Fitting a nanobody to a scytalone dehydratase-like protein

A phenylalanine on one of the target's helices lies in the middle of this site, ringed by leucines and an isoleucine from the starting nanobody. The target is a scytalone dehydratase-like domain-containing protein from leotiomyceta. Nothing here has been made or tested, so every structure and outcome is a prediction.

Target: MVDYREVMGPDHMGPAAIWEAMPKQEFIDFSSSPGFLGNPRIQTQHFVGGCIKWKQTADEDIEAHHQMRVAHARYKDDECKEVEHKGHVHGWAFTRYKRVDGVWKLAGVGPDLRWYEFDYGKIFE

Starting nanobody: QVQLQESGGGLVQAGGSLRLSCAASGNTANLLLLGWYRQAPGKEREFVAAILRNGLPIYADSVKGRFTISRDNAKNTVYLQMNSLKPEDTAVYYCASFFNGYWGQGTQVTVSS

The predicted pose of the binder on its target:
């Protein structure tokens, strides 16, 4: 089984722990806002691979990570007929699960984006 | 590679204000979500605030209304204006690139009662 750090290299401190303190509803509202993934001019596909590694970090805690690729297209207007910019990104998705009253629930998600194609930086301007 | 450097920490009296800065250098073009975590002695790291490249912010409940995050993309710098500081805001504040796994070294903020 391949350790995340062995694949990613020694310069990475792991994903930012965005899921650690963000309530579920605030995460949904932020992610779906018109300033981000809810922009009607932007279409996004997340491709999340199978779990490549997981570990139980406490009795009620599991961490897992997956390969992830994301494709974005930003269109010239909200009719989404002509692409203005495209931006793709490759990396990992980290997920955290906690057991609550005997049921495992998704407790966090965080990308660890490693390399980019095209104009990723322009997608969400 | 990306480096994040915090500045502006220090000692301040309760009720006072402090402004933190985080300068990003290196390959900064794809740093979409930048912001701040903090860690007090004996506690886990805690999310404080973050801001997208286009200026959309998000705040932890504990700092809403008191802290303001802003970003100057031309300078690759993120600011955290901290007002109405309380002793419980005492911590090391870390700048982070949330989607890329980069962290700064941290800057100490101490709020005296």

Numbering runs sequentially along each chain, with no antibody scheme. The central phenylalanine is the target's F30, and the binder's CDR2 covers it and the nearby target loops. CDR1 reaches target Y120, CDR3 meets the strand carrying target L113, and the framework rests on the helix around target I18. Swaps are always in the binder, and the residues they touch belong to the target. Each step starts from the baseline, the best design so far.

Step 1 swaps L52M, P57N and I58L in CDR2 and F98L in CDR3. L52 touches F30 and F36, P57 grazes F30, I58 lies against M22 and F30, and F98 meets I18. Relative to the baseline, the result is predicted to be a better binder, and it becomes the new baseline. Flexible M52 adds F124, while the others keep their partners. A closer hydrophobic fit is plausible, but no swap can be credited alone.

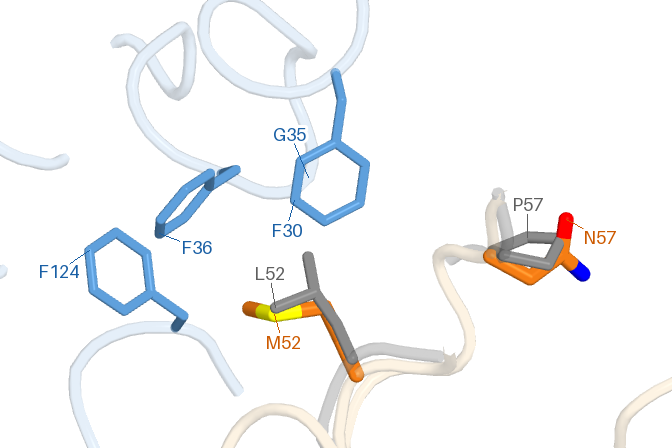
L52M and P57N near target F30, G35, F36 and F124, with old side chains gray, new ones orange and target residues blue. In every panel, a dashed line is a polar contact in that particular model; some don't hold up in repeat predictions, and the text doesn't count them.

Step 2 tries L32P in CDR1, where leucine touches Y120 and F124, and N100H in CDR3, where asparagine hydrogen-bonds to Y116 and H12. Once they are introduced, the modelled interaction weakens. P32 only brushes L113 and Y120, and H100 bonds to the L113 backbone instead. Losing either the aromatic packing or the hydrogen bonds could explain this.

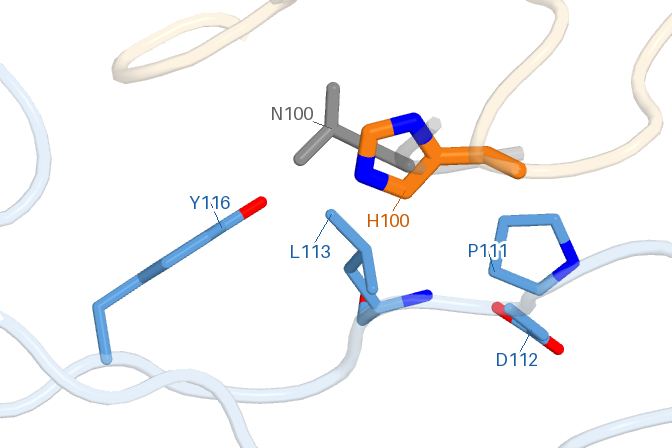
N100H near target P111, D112, L113 and Y116.

Step 3 combines N54H, L56P, L98I and F99W. Binder N54 bonds to the G35 and F124 backbones, L56 covers F30, S33 and G35, and L98 touches I18. F99 nestles against F36, P111 and L113. The change hurts predicted binding badly. No reliable complex emerges, so crowding by tryptophan or backbone strain from proline is only a guess.

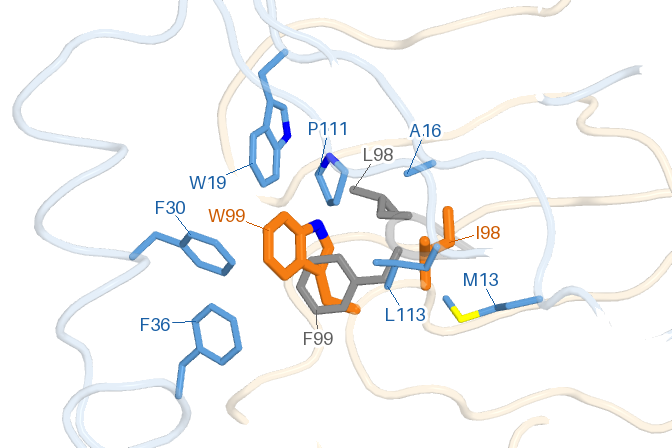
F99W and L98I near target W19, F36, P111 and L113.

Step 4 makes N30Y, N54H, L56Y and L98V. Binder N30 lies along Y116 and Y120 and bonds to the G121 backbone, and the other three have the contacts just described. Per the model, these swaps probably lower affinity. Y30 keeps the packing without the hydrogen bond, H54 and Y56 both leave G35, and V98 stays on I18. The larger rings may fit the target's backbone less closely.

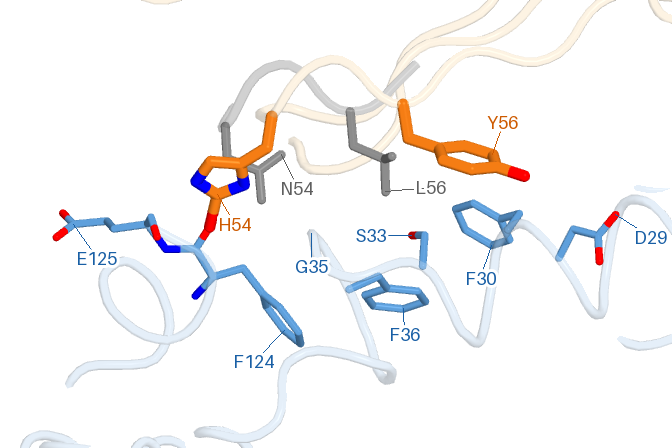
N54H and L56Y near target F30, S33, G35, F124 and E125.

For step 5, consider L32I, L56Y and N100R, at positions that touch Y120 and F124, the F30 patch, and Y116 and H12, respectively. Together they tend to worsen predicted binding. Y56 keeps the leucine's partners, but I32 loses F124 and R100 turns to the L113 backbone. The echo of step 2 suggests that F124, Y116 or both matter.

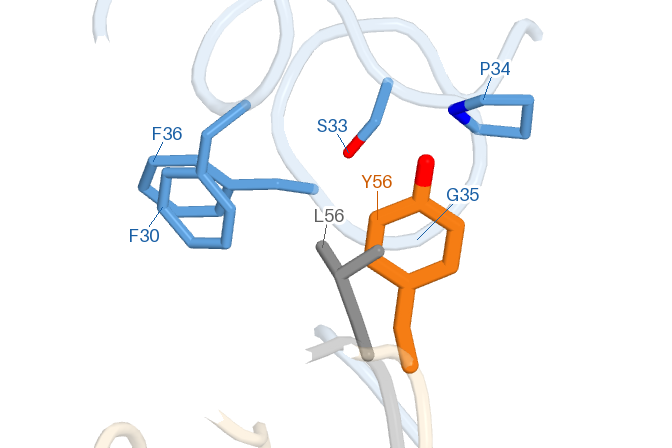
L56Y near target F30, S33, G35 and F36.

Step 6 pairs L32V, against Y120 and F124, with N54S, where asparagine holds the G35 and F124 backbones and touches E125. For the target, the prediction is favorable, and both swaps enter the baseline. V32 keeps both aromatic partners, S54 still bonds to both backbones, and binder R53 gains a bond to the G121 backbone. Smaller side chains may let the loops settle closer.

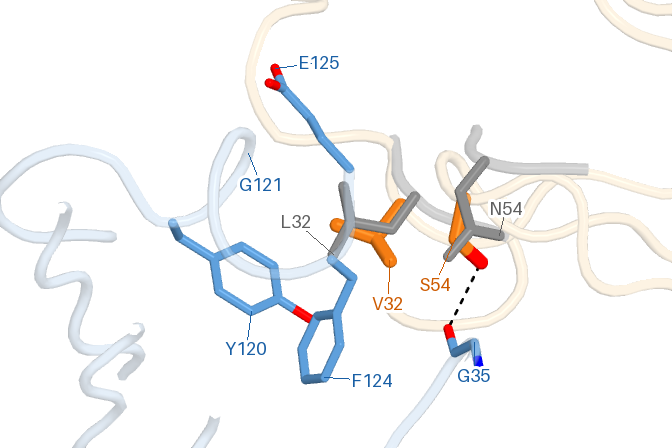
N54S and L32V near target G35, Y120, G121 and F124.

Step 7 brings M52W, where methionine touches F30, F36 and F124, and F99Q, where phenylalanine touches F36, P111 and L113. Relative to the baseline, this is predicted to be a much poorer binder. The model finds no convincing placement. Tryptophan may be too bulky, and polar glutamine would be a poor match for hydrophobic neighbors.

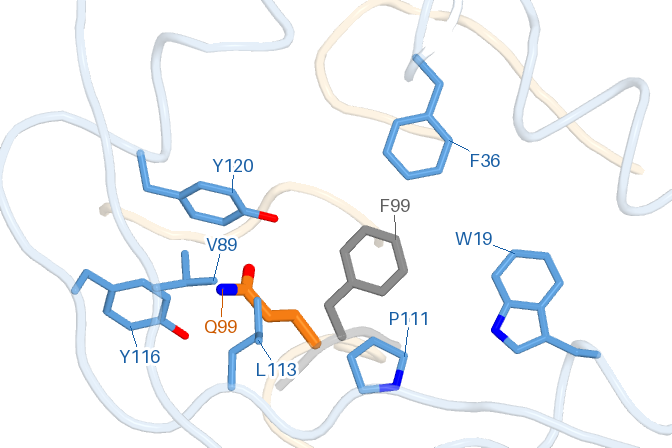
F99Q laid onto the earlier design's pose, near target W19, F36, P111 and L113.

Step 8 makes L56T, L98Y and N100M. The leucines cover the F30 patch and A16 and I18, respectively, while N100 bonds to Y116 and H12. Once these swaps are introduced, the computed interaction weakens sharply. Short T56 retains only G35, Y98 only I18, and M100 rests on Y116 with no hydrogen bond. Lost hydrophobic cover and lost polar anchoring probably add up.

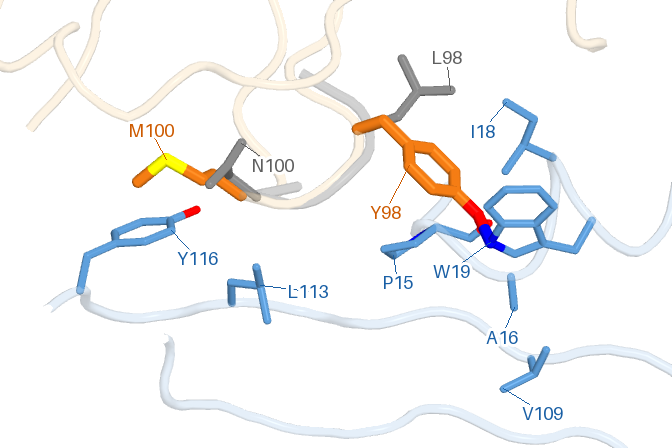
L98Y and N100M near target A16, I18, W19 and Y116.

Step 9 restores three starting residues with M52L, S54N and N57P. M52 touches F30, F36 and F124, S54 bonds to G35 and F124, and N57 grazes F30. The change helps predicted binding and becomes the baseline. L52 keeps F36 and F124, N54 regains E125, and P57 still just skims F30. Binder L33 returns to F30, and framework Y37 and F47 gain A21 and M22. Proline may steady CDR2, though the contacts do not show it. Evidently an accepted group of swaps can include some that are not needed.

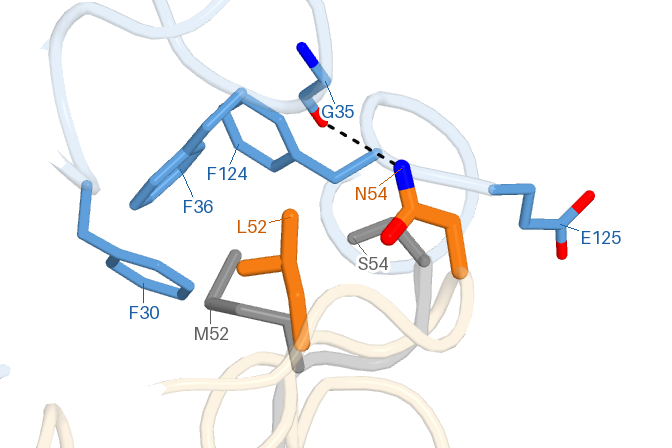
M52L and S54N near target F30, G35, F36, F124 and E125.

Step 10 tries N30T, V32A, N54Q and P57I. Binder N30 and V32 hold the stretch from Y116 to F124, N54 bonds to G35 and F124, and P57 skims F30. Per the model, affinity probably falls steeply. There is no trustworthy pose to inspect, though alanine may be too small to bridge the aromatics and glutamine too long for the backbone bonds.

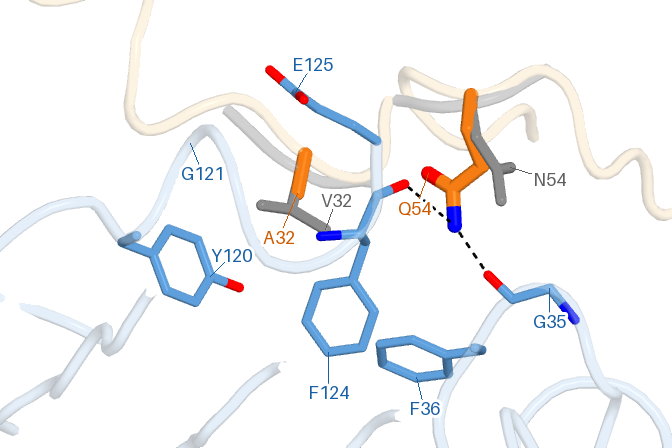
N54Q and V32A near target G35, Y120, G121 and F124.

In step 11, consider L56F, L98E and N100L, replacing residues that touch F30 and G35, touch I18 and W19, and bond to Y116, respectively. They tend to worsen predicted binding greatly. The binder shifts, F56 adds S33, E98 sits by A16 and I18, and L100 only brushes L113. Placing a charge among hydrophobic groups is likely costly, as is giving up the Y116 bond.

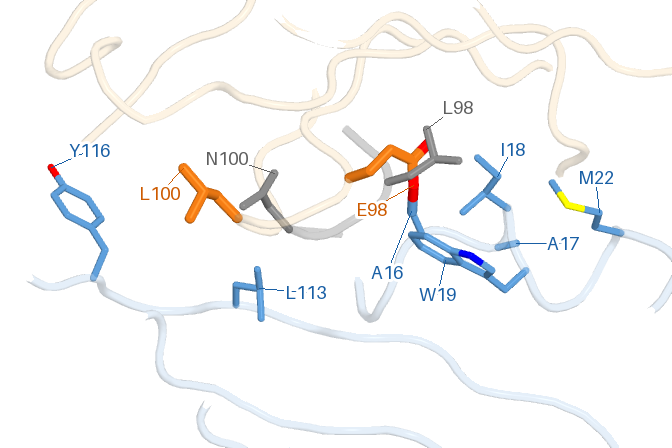
L98E and N100L near target A16, I18, W19, L113 and Y116.

Step 12 makes N54S, L98V and N100G, at the positions holding G35 and F124, I18 and W19, and Y116. For the target, the prediction is strongly unfavorable. The pose moves, and V98 and G100 make only glancing contact. S54 bonds just as it does in step 6, so suspicion falls on the two shortened CDR3 side chains.

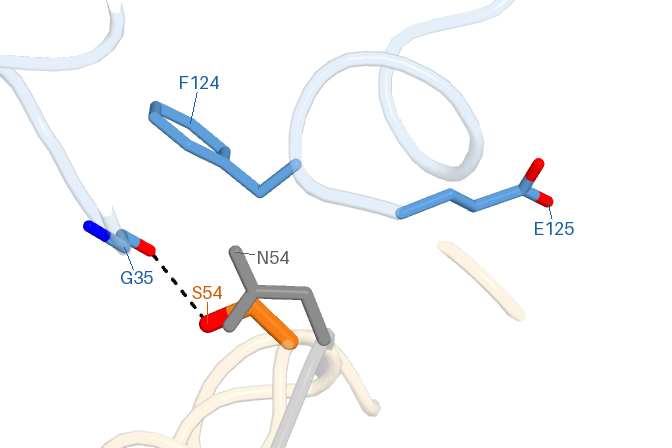
N54S near target G35, F124 and E125.

Step 13 combines L33F, L58P, S97I and N100Y. Binder L33 and L58 both touch F27 and F30, with L58 also on E26, while S97 grazes I18 and N100 bonds to Y116. Relative to the baseline, this makes a far poorer predicted binder. No dependable complex forms, leaving the cause open among three enlarged side chains and a new proline.

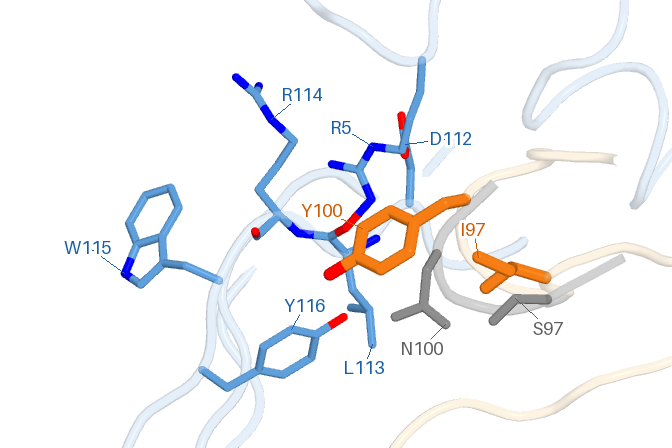
N100Y and S97I laid onto the earlier design's pose, near target D112, L113 and Y116.

Step 14 brings N30W, L58D, G101Q and Y102E. Binder N30 holds Y116, Y120 and G121, L58 covers E26, F27 and F30, G101 grazes M13 and I18, and Y102 has no lasting partner. Once they are introduced, the modelled interaction weakens drastically. The nanobody docks differently, with W30 on M22, D58 on Y116 and Q101 on G35 and F36. In the old pose, aspartate would face acidic E26 and two aromatic rings, which may help drive the move.

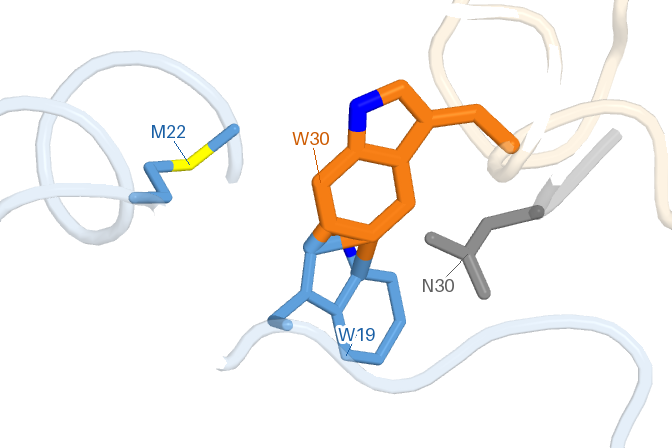
N30W near target W19 and M22, with the old binder laid onto the new pose.

Step 15 swaps S97Y, where serine grazes I18, and Y102L, where tyrosine stays clear of the target. The change hurts predicted binding. Y97 bonds to Y116, binder N100 is diverted to the L113 backbone, and F99 loses F27. L102 remains out of contact. The new hydrogen bond seems to displace an existing one, with no net benefit.

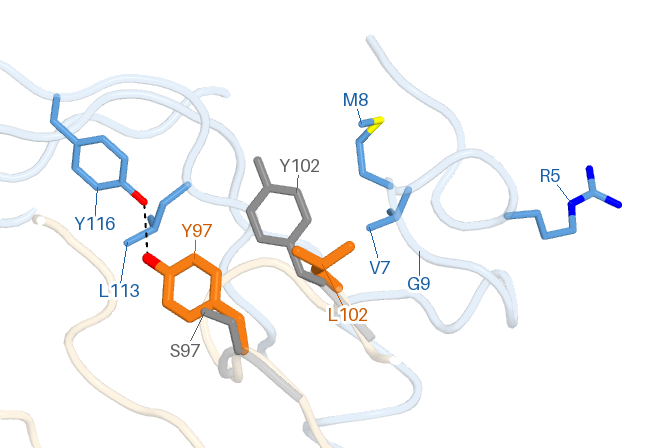
Y102L and S97Y near target M8, L113 and Y116.

Step 16 tries A29G, R53M, L58Y and F99Y. A29 grazes G121, R53 bonds to its backbone, L58 covers E26, F27 and F30, and F99 touches W19, F27, F36, P111 and L113. Per the model, affinity probably drops a great deal. G29 changes little, M53 loses the bond, and Y58 bonds to E26 but leaves F27. Y99 loses W19 and F27, perhaps because its hydroxyl is unwelcome in that hydrophobic pocket.

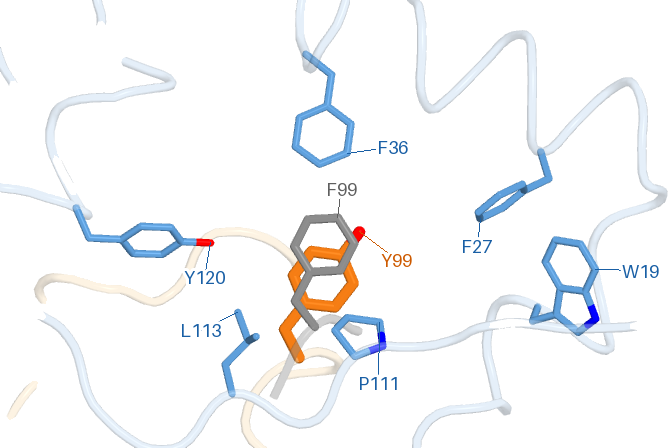
F99Y near target W19, F27, F36, P111 and L113.

The best design overall comes from step 9. It differs from the start only by L32V, I58L and F98L, yet it is predicted to bind far better, with a confidently modelled interface.

Its sequence: QVQLQESGGGLVQAGGSLRLSCAASGNTANLVLLGWYRQAPGKEREFVAAILRNGLPLYADSVKGRFTISRDNAKNTVYLQMNSLKPEDTAVYYCASLFNGYWGQGTQVTVSS

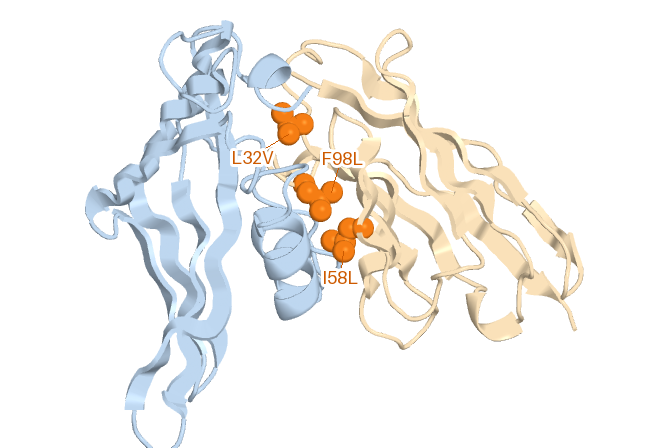
The final complex, with the target pale blue, the binder pale orange and side chains that differ from the start as orange spheres.

Since the swaps come in groups, the preferences at each position are inferences. The predictions favor modest aliphatic side chains against this target's hydrophobic surface: binder V32 on Y120 and F124, L33, L56 and L58 around F30, leucine or methionine at 52 on F36 and F124, and L98 on I18 and W19. They favor phenylalanine at 99, in the pocket formed by target W19, F27, F36, P111 and L113. Framework Y37, F47 and W103 cover the target from M13 to P23.

Around that core, the predictions favor well-placed hydrogen bonds: binder N30 and R53 to the G121 backbone, asparagine or serine at 54 to G35 and F124, and N100 to Y116. They disfavor designs that replace N100 or F99, put charge at 58 or 98, add bulky rings at 30, 52, 56 or 97, or shrink residues 32 and 98 until they no longer reach their partners.